Engineer: The target is large ribosomal subunit protein uL13 from the DPANN group, possibly just one domain of it.

Target sequence: MEKKTIIMNAENSIVGRLASFAAKNALEGNQVVIINAEKAILTGSKQSALSRMKRKLDLRGKGNPRKGPKFSRMPDRVLRRAVRGMLPFTSRRGREALRRVMVFISVPAEFQGKELTKLPGAKVEKRKKYVELGEVCRLLGARW

Starting binder, an 84-residue minibinder: QDFLEELFEEEDEEELPEFIQAIFDSAGQVMEMFFEEEDQERFRQFRREFRENLGDPEALRRIFREFFEYFFGEYREEEEEEEQ

This is the structural model for those sequences.
């Protein structure tokens, strides 16, 4: 059994589909690195995507401003959360798989110029509306 | 494909439902935010089928294979973009 490091460029990839591919590779034992997380895409209008993410932020606040480990507005954390969602996280296998996944905004220096594994189908239908994850995150107040 | 076969061999009939449930619970938390509505509807169908077949290990294997192929599998086969 050979373990590999899969480096994926999130640009132009639908978040959910990208997360599924990353989760599959992590379950198979591979190390997974995702770069350019802010350039992943959400389909639909900007306002629709914003509403969906704002809903998650509101859910954490159940009438009390106290914070626990909650939904982050940073693109790398949001994308990692999507990967977590595609894993059986309540099991040891899922938790171990998530530890193999690293997500970065932009391209970290150690990965610049490195060869990238081909992306899992940046198959955005031309006639569908979409918005970059980073743009939605910025509208929610994230800065990087 | 090899992962699914290994999973089905490793998971006892009693443990497979817990594994599938864990994946479905996790995915349910992100479906609305990160997937299109048609994917969300298909996921709800998989979840319903799973619940209706809990006592049938062969049905559970079939349901999970279809779920896995729908959400994970099309990237694995290197799609026709490489037909060159």
């Amino acid at each position: 059994m050979e373990k590999k490091t899969i480096i994926m460029n999130a640009e132009n990839s639908i978040v959910g589909r990208l997360a599924s591919f990353a989760a599959k590779n992590a379950l198979e034992g591979n190390q997974v690195v995702i770069i350019n997380a802010e350039k992943a895409i959400l389909t639909g209008s900007k306002q629709s995507a914003l509403s969906r993410m704002k809903r998650k932020l509101d859910l954490r606040g159940k009438g009390n401003p106290r914070k626990g480990p909650k939904f982050s507005r940073m693109p790398d954390r949001v994308l990692r959360r999507a990967v977590r969602g595609m894993l059986p996280f309540t099991s040891r296998r899922g938790r171990e798989a998530l530890r193999r996944v690293m997500v970065f905004i932009s391209v970290p220096a150690e990965f610049q110029g490195k060869e990238l594994t081909k992306l899992p189908g940046a198959k955005v239908e031309k006639r569908k509306k979409y918005v970059e994850l980073g743009e939605v995150c910025r509208l929610l107040g994230a800065r990087w | 494909q090899d992962f699914l076969e290994e999973l089905f061999e490793e998971e006892d009939e009693e443990e497979l439902p817990e594994f599938i449930q864990a994946i479905f619970d996790s995915a349910g938390q992100v479906m609305e935010m990160f997937f299109e509505e048609e994917d969300q509807e298909r996921f709800r169908q998989f979840r319903r089928e799973f619940r209706e077949n809990l006592g049938d290990p062969e049905a559970l294997r079939r349901i999970f294979r279809e779920f896995f192929e729908y959400f994970f599998g099309e990237y694995r086969e290197e799609e026709e973009e490489e037909e060159q």

How does the binder sit?

Analyst: Every structure and every gain, loss or tie here is computed, not measured. The binder's helix 2 runs along target Pro88, Gly85 and Met53, with binder Phe34 against a hydrophobic patch. Its helix 4 lies on target Ser20, Lys24 and Met86, and its helix 1 reaches target Leu27. Acidic binder side chains pair with target Arg17, Arg55, Arg93 and Lys128.

Engineer: Does the I23S and Y75E variant bind more tightly or more loosely than the parent sequence, our best design so far?

Analyst: Neither; it is predicted to bind about as well. In helix 2, the small, polar Ser23 almost loses target Pro88. Loop residue 75 trades packing on target Pro120 and Gly121 for a salt bridge to Arg17. These effects may offset each other.

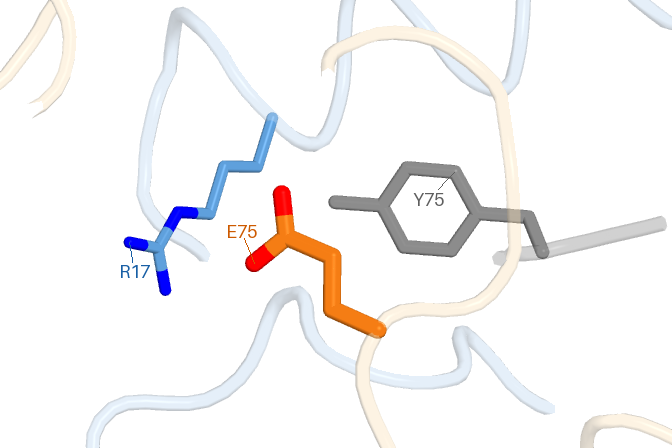
Y75E beside target Arg17, with the old binder overlaid on the new pose, the old side chain gray, the new one orange and target residues blue. The close-ups each come from a single predicted structure, whose polar contacts are dashed; the text goes by what most predictions agree on, which may be fewer bonds.

Engineer: Are A22T and E32K tolerated without loss of affinity?

Analyst: Yes, predicted affinity is about unchanged. In helix 2, Thr22 keeps target Pro88 and adds Thr90. Lys32 gives up the salt bridge to target Arg55 and packing on Arg52, but its backbone still hydrogen-bonds to Arg52, an interaction that needs no particular side chain.

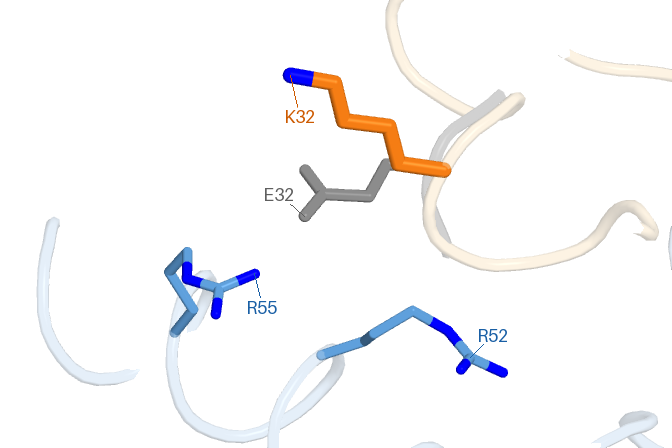
E32K with target Arg52 and Arg55.

Engineer: Should E81D be considered a gain-of-binding variant?

Analyst: No, it is neutral in the prediction. This loop residue stays acidic and has no lasting contact with the target at either length.

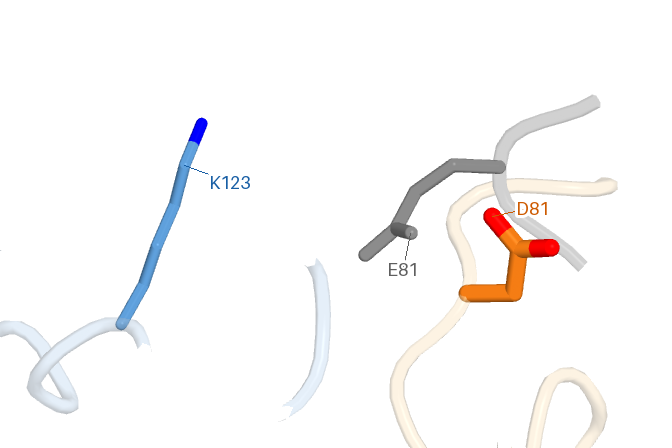
E81D with target Lys123.

Engineer: Do R76Q and E79D tighten or loosen binding?

Analyst: Neither, by prediction. One removes a positive charge and the other shortens an acid, but neither loop position engages the target steadily, before or after.

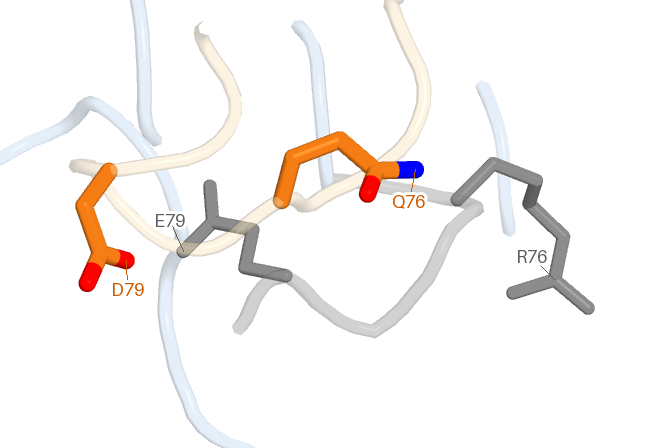
R76Q and E79D, with the old binder overlaid on the new pose and no target residue near enough to draw.

Engineer: Is F72L tolerated?

Analyst: No, predicted affinity drops. In helix 4, Phe72 rests on target Ser20, Lys24 and Met86, whereas Leu72 meets Ser20 and Phe21. The pose shifts, and binder Phe34 loses its backbone hydrogen bond to target Gly16. Leucine may fill this site less well than a flat ring.

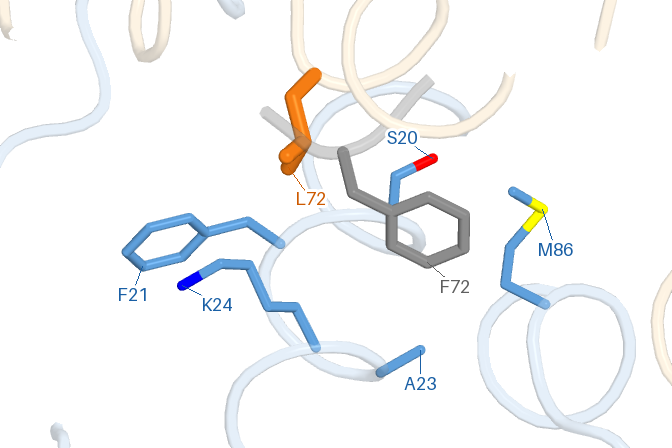
F72L with target Ser20, Phe21, Ala23, Lys24 and Met86.

Engineer: Do F19L and F72L together gain binding?

Analyst: No, they are predicted to lose binding. Leu19 in helix 2 still meets target Pro88, and this time Leu72 keeps phenylalanine's partners, so the contacts don't explain the loss. F72L is the suspect, given its result alone.

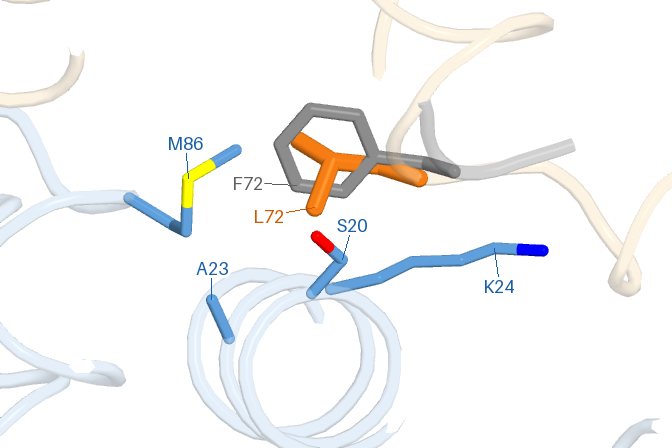
F72L with target Ser20, Ala23, Lys24 and Met86.

Engineer: Does the F72Y variant bind more tightly or more loosely?

Analyst: More tightly, in the prediction. Tyr72 keeps the ring against target Ser20, Lys24 and Met86 and adds a hydrogen bond to the Met86 backbone. Its hydroxyl probably secures a ring that already fits. This becomes the parent sequence.

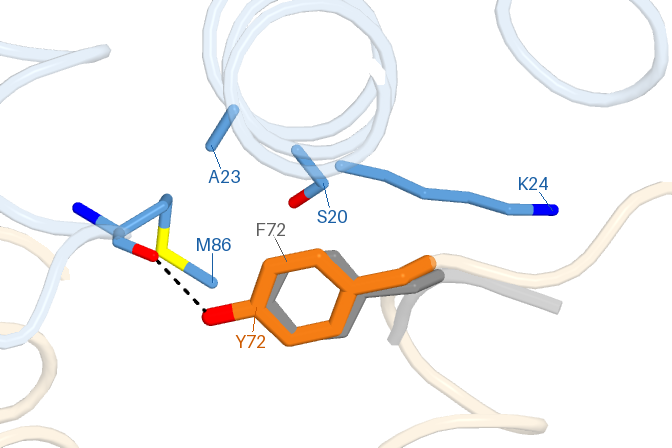
F72Y with target Ser20, Ala23, Lys24 and Met86.

Engineer: Is affinity preserved with E36H and Y75H?

Analyst: Yes, computed affinity holds. Loop residue His36 stays on target Thr43 but loses the salt bridge to Lys128. His75 drops the hydrogen bond that tyrosine makes to target Arg17 in this parent. Neither polar link seems essential.

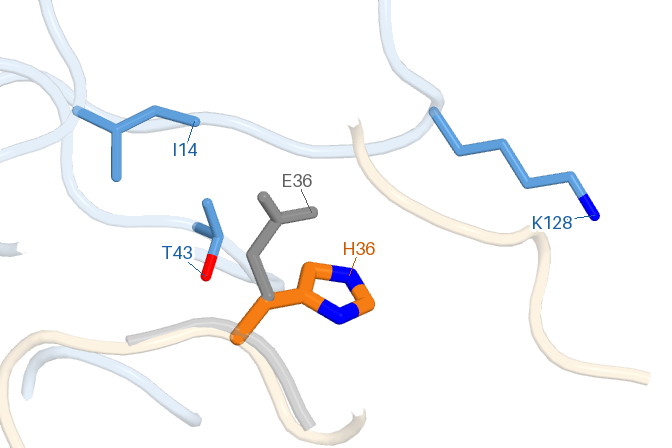
E36H with target Ile14, Thr43 and Lys128.

Engineer: Do E11F and F34G make a gain-of-binding variant?

Analyst: No, predicted binding weakens. Phe11, in a loop, forfeits the salt bridge to target Arg93. Gly34 keeps the backbone hydrogen bond to target Gly16 but has no side chain to cover Val15, Leu42, Val78 and Ala82. Uncovering that hydrophobic patch is a plausible cause, though neither substitution is isolated.

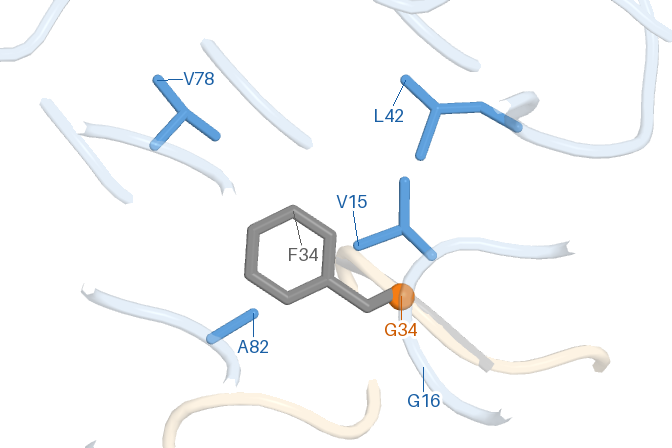
F34G with target Val15, Gly16, Leu42, Val78 and Ala82.

Engineer: Is binding tighter or looser with F68W?

Analyst: About the same, as modelled. The larger ring in helix 4 keeps target Lys24 and reaches Leu27, so there appears to be room for bulk but little reward.

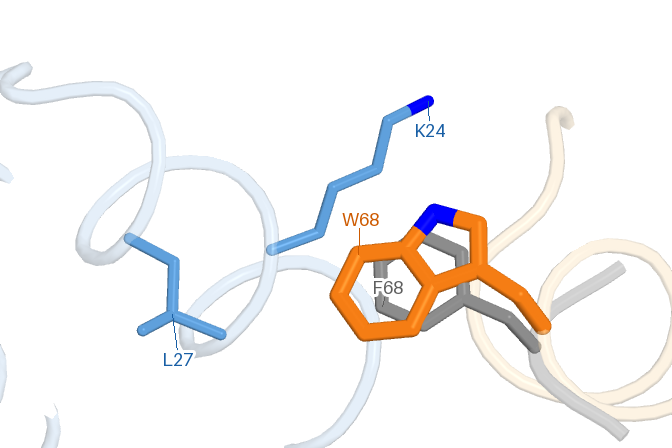
F68W with target Lys24 and Leu27.

Engineer: Does the binder tolerate I23V?

Analyst: Yes, with predicted affinity essentially unchanged. Valine is a carbon smaller but still branched and hydrophobic, and it still rests on target Pro88.

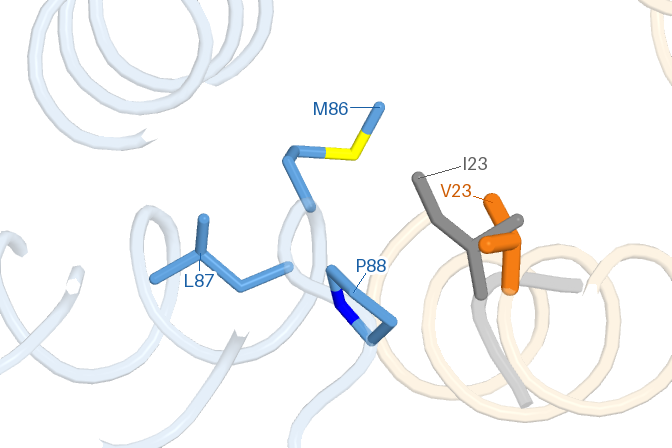
I23V with target Met86, Leu87 and Pro88.

Engineer: Does Y75E alone gain binding?

Analyst: No, the prediction is neutral. The hydrogen bond to target Arg17 gives way to a salt bridge with Lys123. Glutamate finds a different partner than before, which suggests a mobile loop.

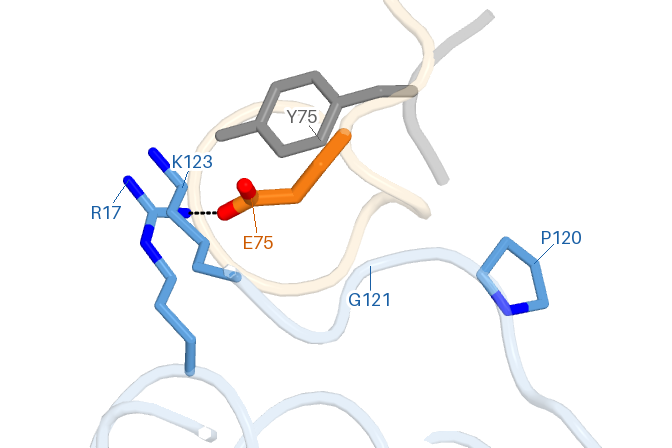
Y75E with target Arg17, Pro120, Gly121 and Lys123.

Engineer: Do E36D and E77R strengthen or weaken binding?

Analyst: Neither, by prediction. The shorter Asp36 keeps the salt bridge to target Lys128 but leaves Thr43. Loop position 77 has no stable target contact with either charge.

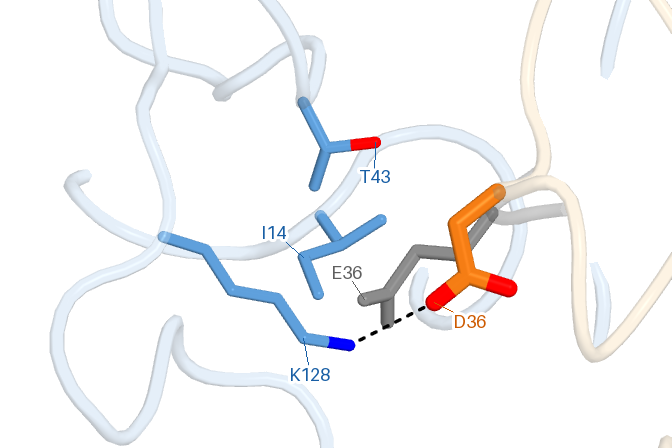
E36D with target Ile14, Thr43 and Lys128.

Engineer: Are E11L and V30I tolerated?

Analyst: Yes, and predicted affinity even improves. Leu11 gives up the salt bridge and only grazes target Arg93. Ile30 in helix 2 sits on target Gly85, as valine does. Its extra carbon may fit more snugly where the target has no side chain, but the contacts don't establish which substitution helps. Both enter the parent sequence.

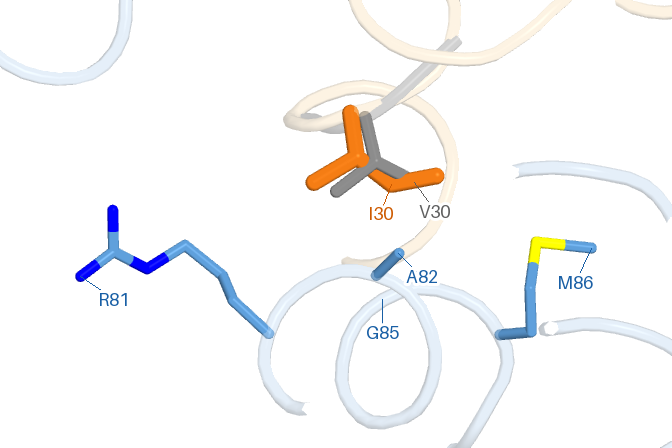
V30I with target Arg81, Ala82, Gly85 and Met86.

Engineer: Is I23S alone a gain-of-binding variant?

Analyst: No, it loses binding in the prediction. Ser23 only brushes target Gly85 and Pro88, where isoleucine supplies a hydrophobic surface for the proline ring. The earlier tie involved Y75E and a different parent, either of which might mask that cost.

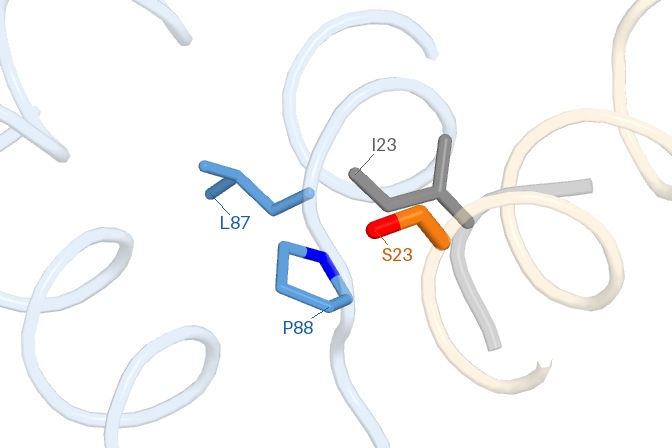
I23S with target Leu87 and Pro88.

Engineer: With F19Y and F35A, is binding tighter or looser?

Analyst: Far looser, the prediction says. Tyr19 keeps target Pro88 but loses Arg93. Ala35 loses phenylalanine's packing on target Gly16 and Met86, and neighbouring binder Phe34 loses its backbone hydrogen bond to Gly16. Removing the ring from this loop looks the likelier cause, though the substitutions come together.

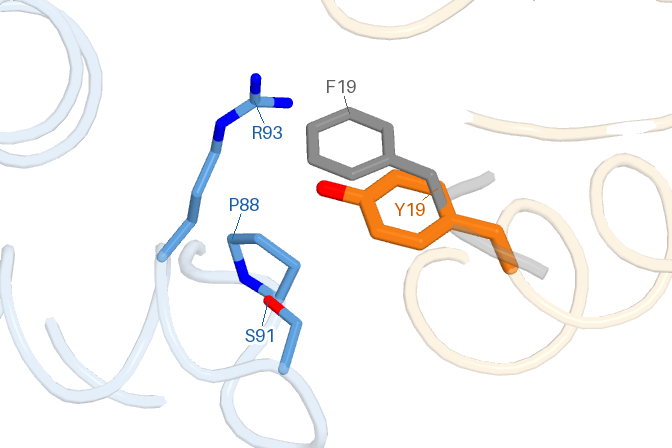
F19Y with target Pro88, Ser91 and Arg93.

Engineer: Can the binder take F3H and Y75V without losing affinity?

Analyst: No, computed affinity falls. In helix 1, the more polar His3 keeps target Glu28 but loses Leu27. Val75 loses the packing tyrosine has here on target Pro120 and Gly121, and binder Arg76 comes near target Arg17, a like charge. Any of these could contribute.

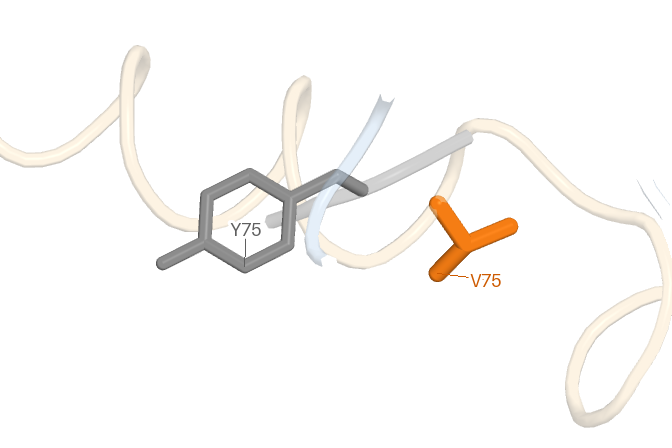
Y75V, with the old binder overlaid on the new pose and no target residue near enough to draw.

Engineer: Should Q29R with E36P count as a gain of binding?

Analyst: Yes, a gain is predicted. Position 29 in helix 2 hardly reaches target Lys56 either way. Pro36 trades the salt bridge to target Lys128 for packing on Ile14, while keeping Thr43. Proline may also stiffen the loop beside binder Phe34 and Phe35, although its share is not isolated. Both join the parent sequence.

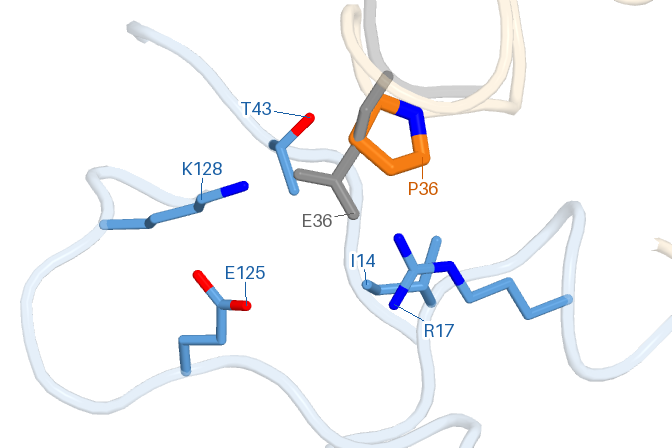
E36P with target Ile14, Arg17, Thr43, Glu125 and Lys128.

Engineer: Does I30P bind more tightly or more loosely?

Analyst: More loosely, as modelled. Pro30 keeps target Gly85 but loses Met86, which isoleucine reaches in this parent. Proline also lacks the backbone amide hydrogen that a helix relies on, so it may distort helix 2.

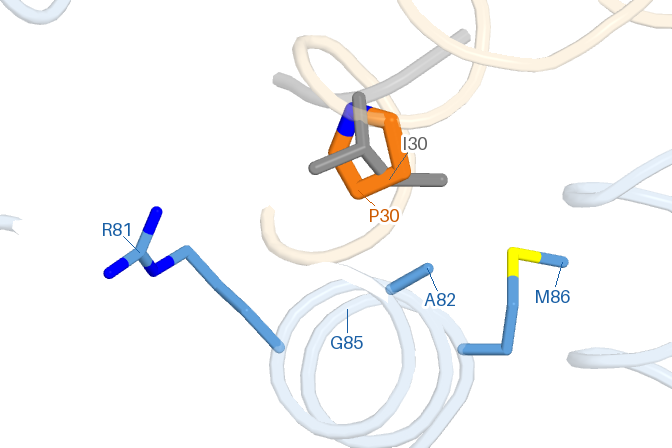
I30P with target Arg81, Ala82, Gly85 and Met86.

Engineer: Which design is best overall?

Analyst: The one carrying E11L, Q29R, V30I, E36P and F72Y. It is predicted to bind far better than the start, with a confidently modelled interface.

Final sequence: QDFLEELFEELDEEELPEFIQAIFDSAGRIMEMFFPEEDQERFRQFRREFRENLGDPEALRRIFREFFEYFYGEYREEEEEEEQ

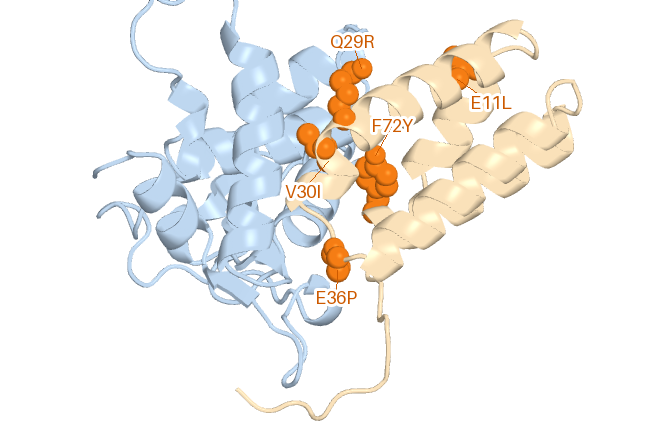
The whole final complex, with the target pale blue, the binder pale orange and side chains that differ from the start as orange spheres.

Engineer: What does this target want from a binder?

Analyst: The predictions favor hydrophobic packing around target Gly85, Met86 and Pro88, supported by hydrogen bonds to the target's backbone. The clearest preference is an aromatic ring at binder position 72, with tyrosine best among those tried. Position 23 suits isoleucine or valine against target Pro88. Phenylalanines at 34 and 35 appear to anchor the region around target Gly16, and Phe3 covers target Leu27, though that evidence comes from paired substitutions. The same caution applies to isoleucine at 30 and proline at 36.

Several salt bridges seem expendable, and substitutions at binder positions 76, 77, 79 and 81 make little predicted difference. The predictions argue against leucine at 72, serine at 23, proline at 30 within helix 2, and stripping the rings from 34 or 35.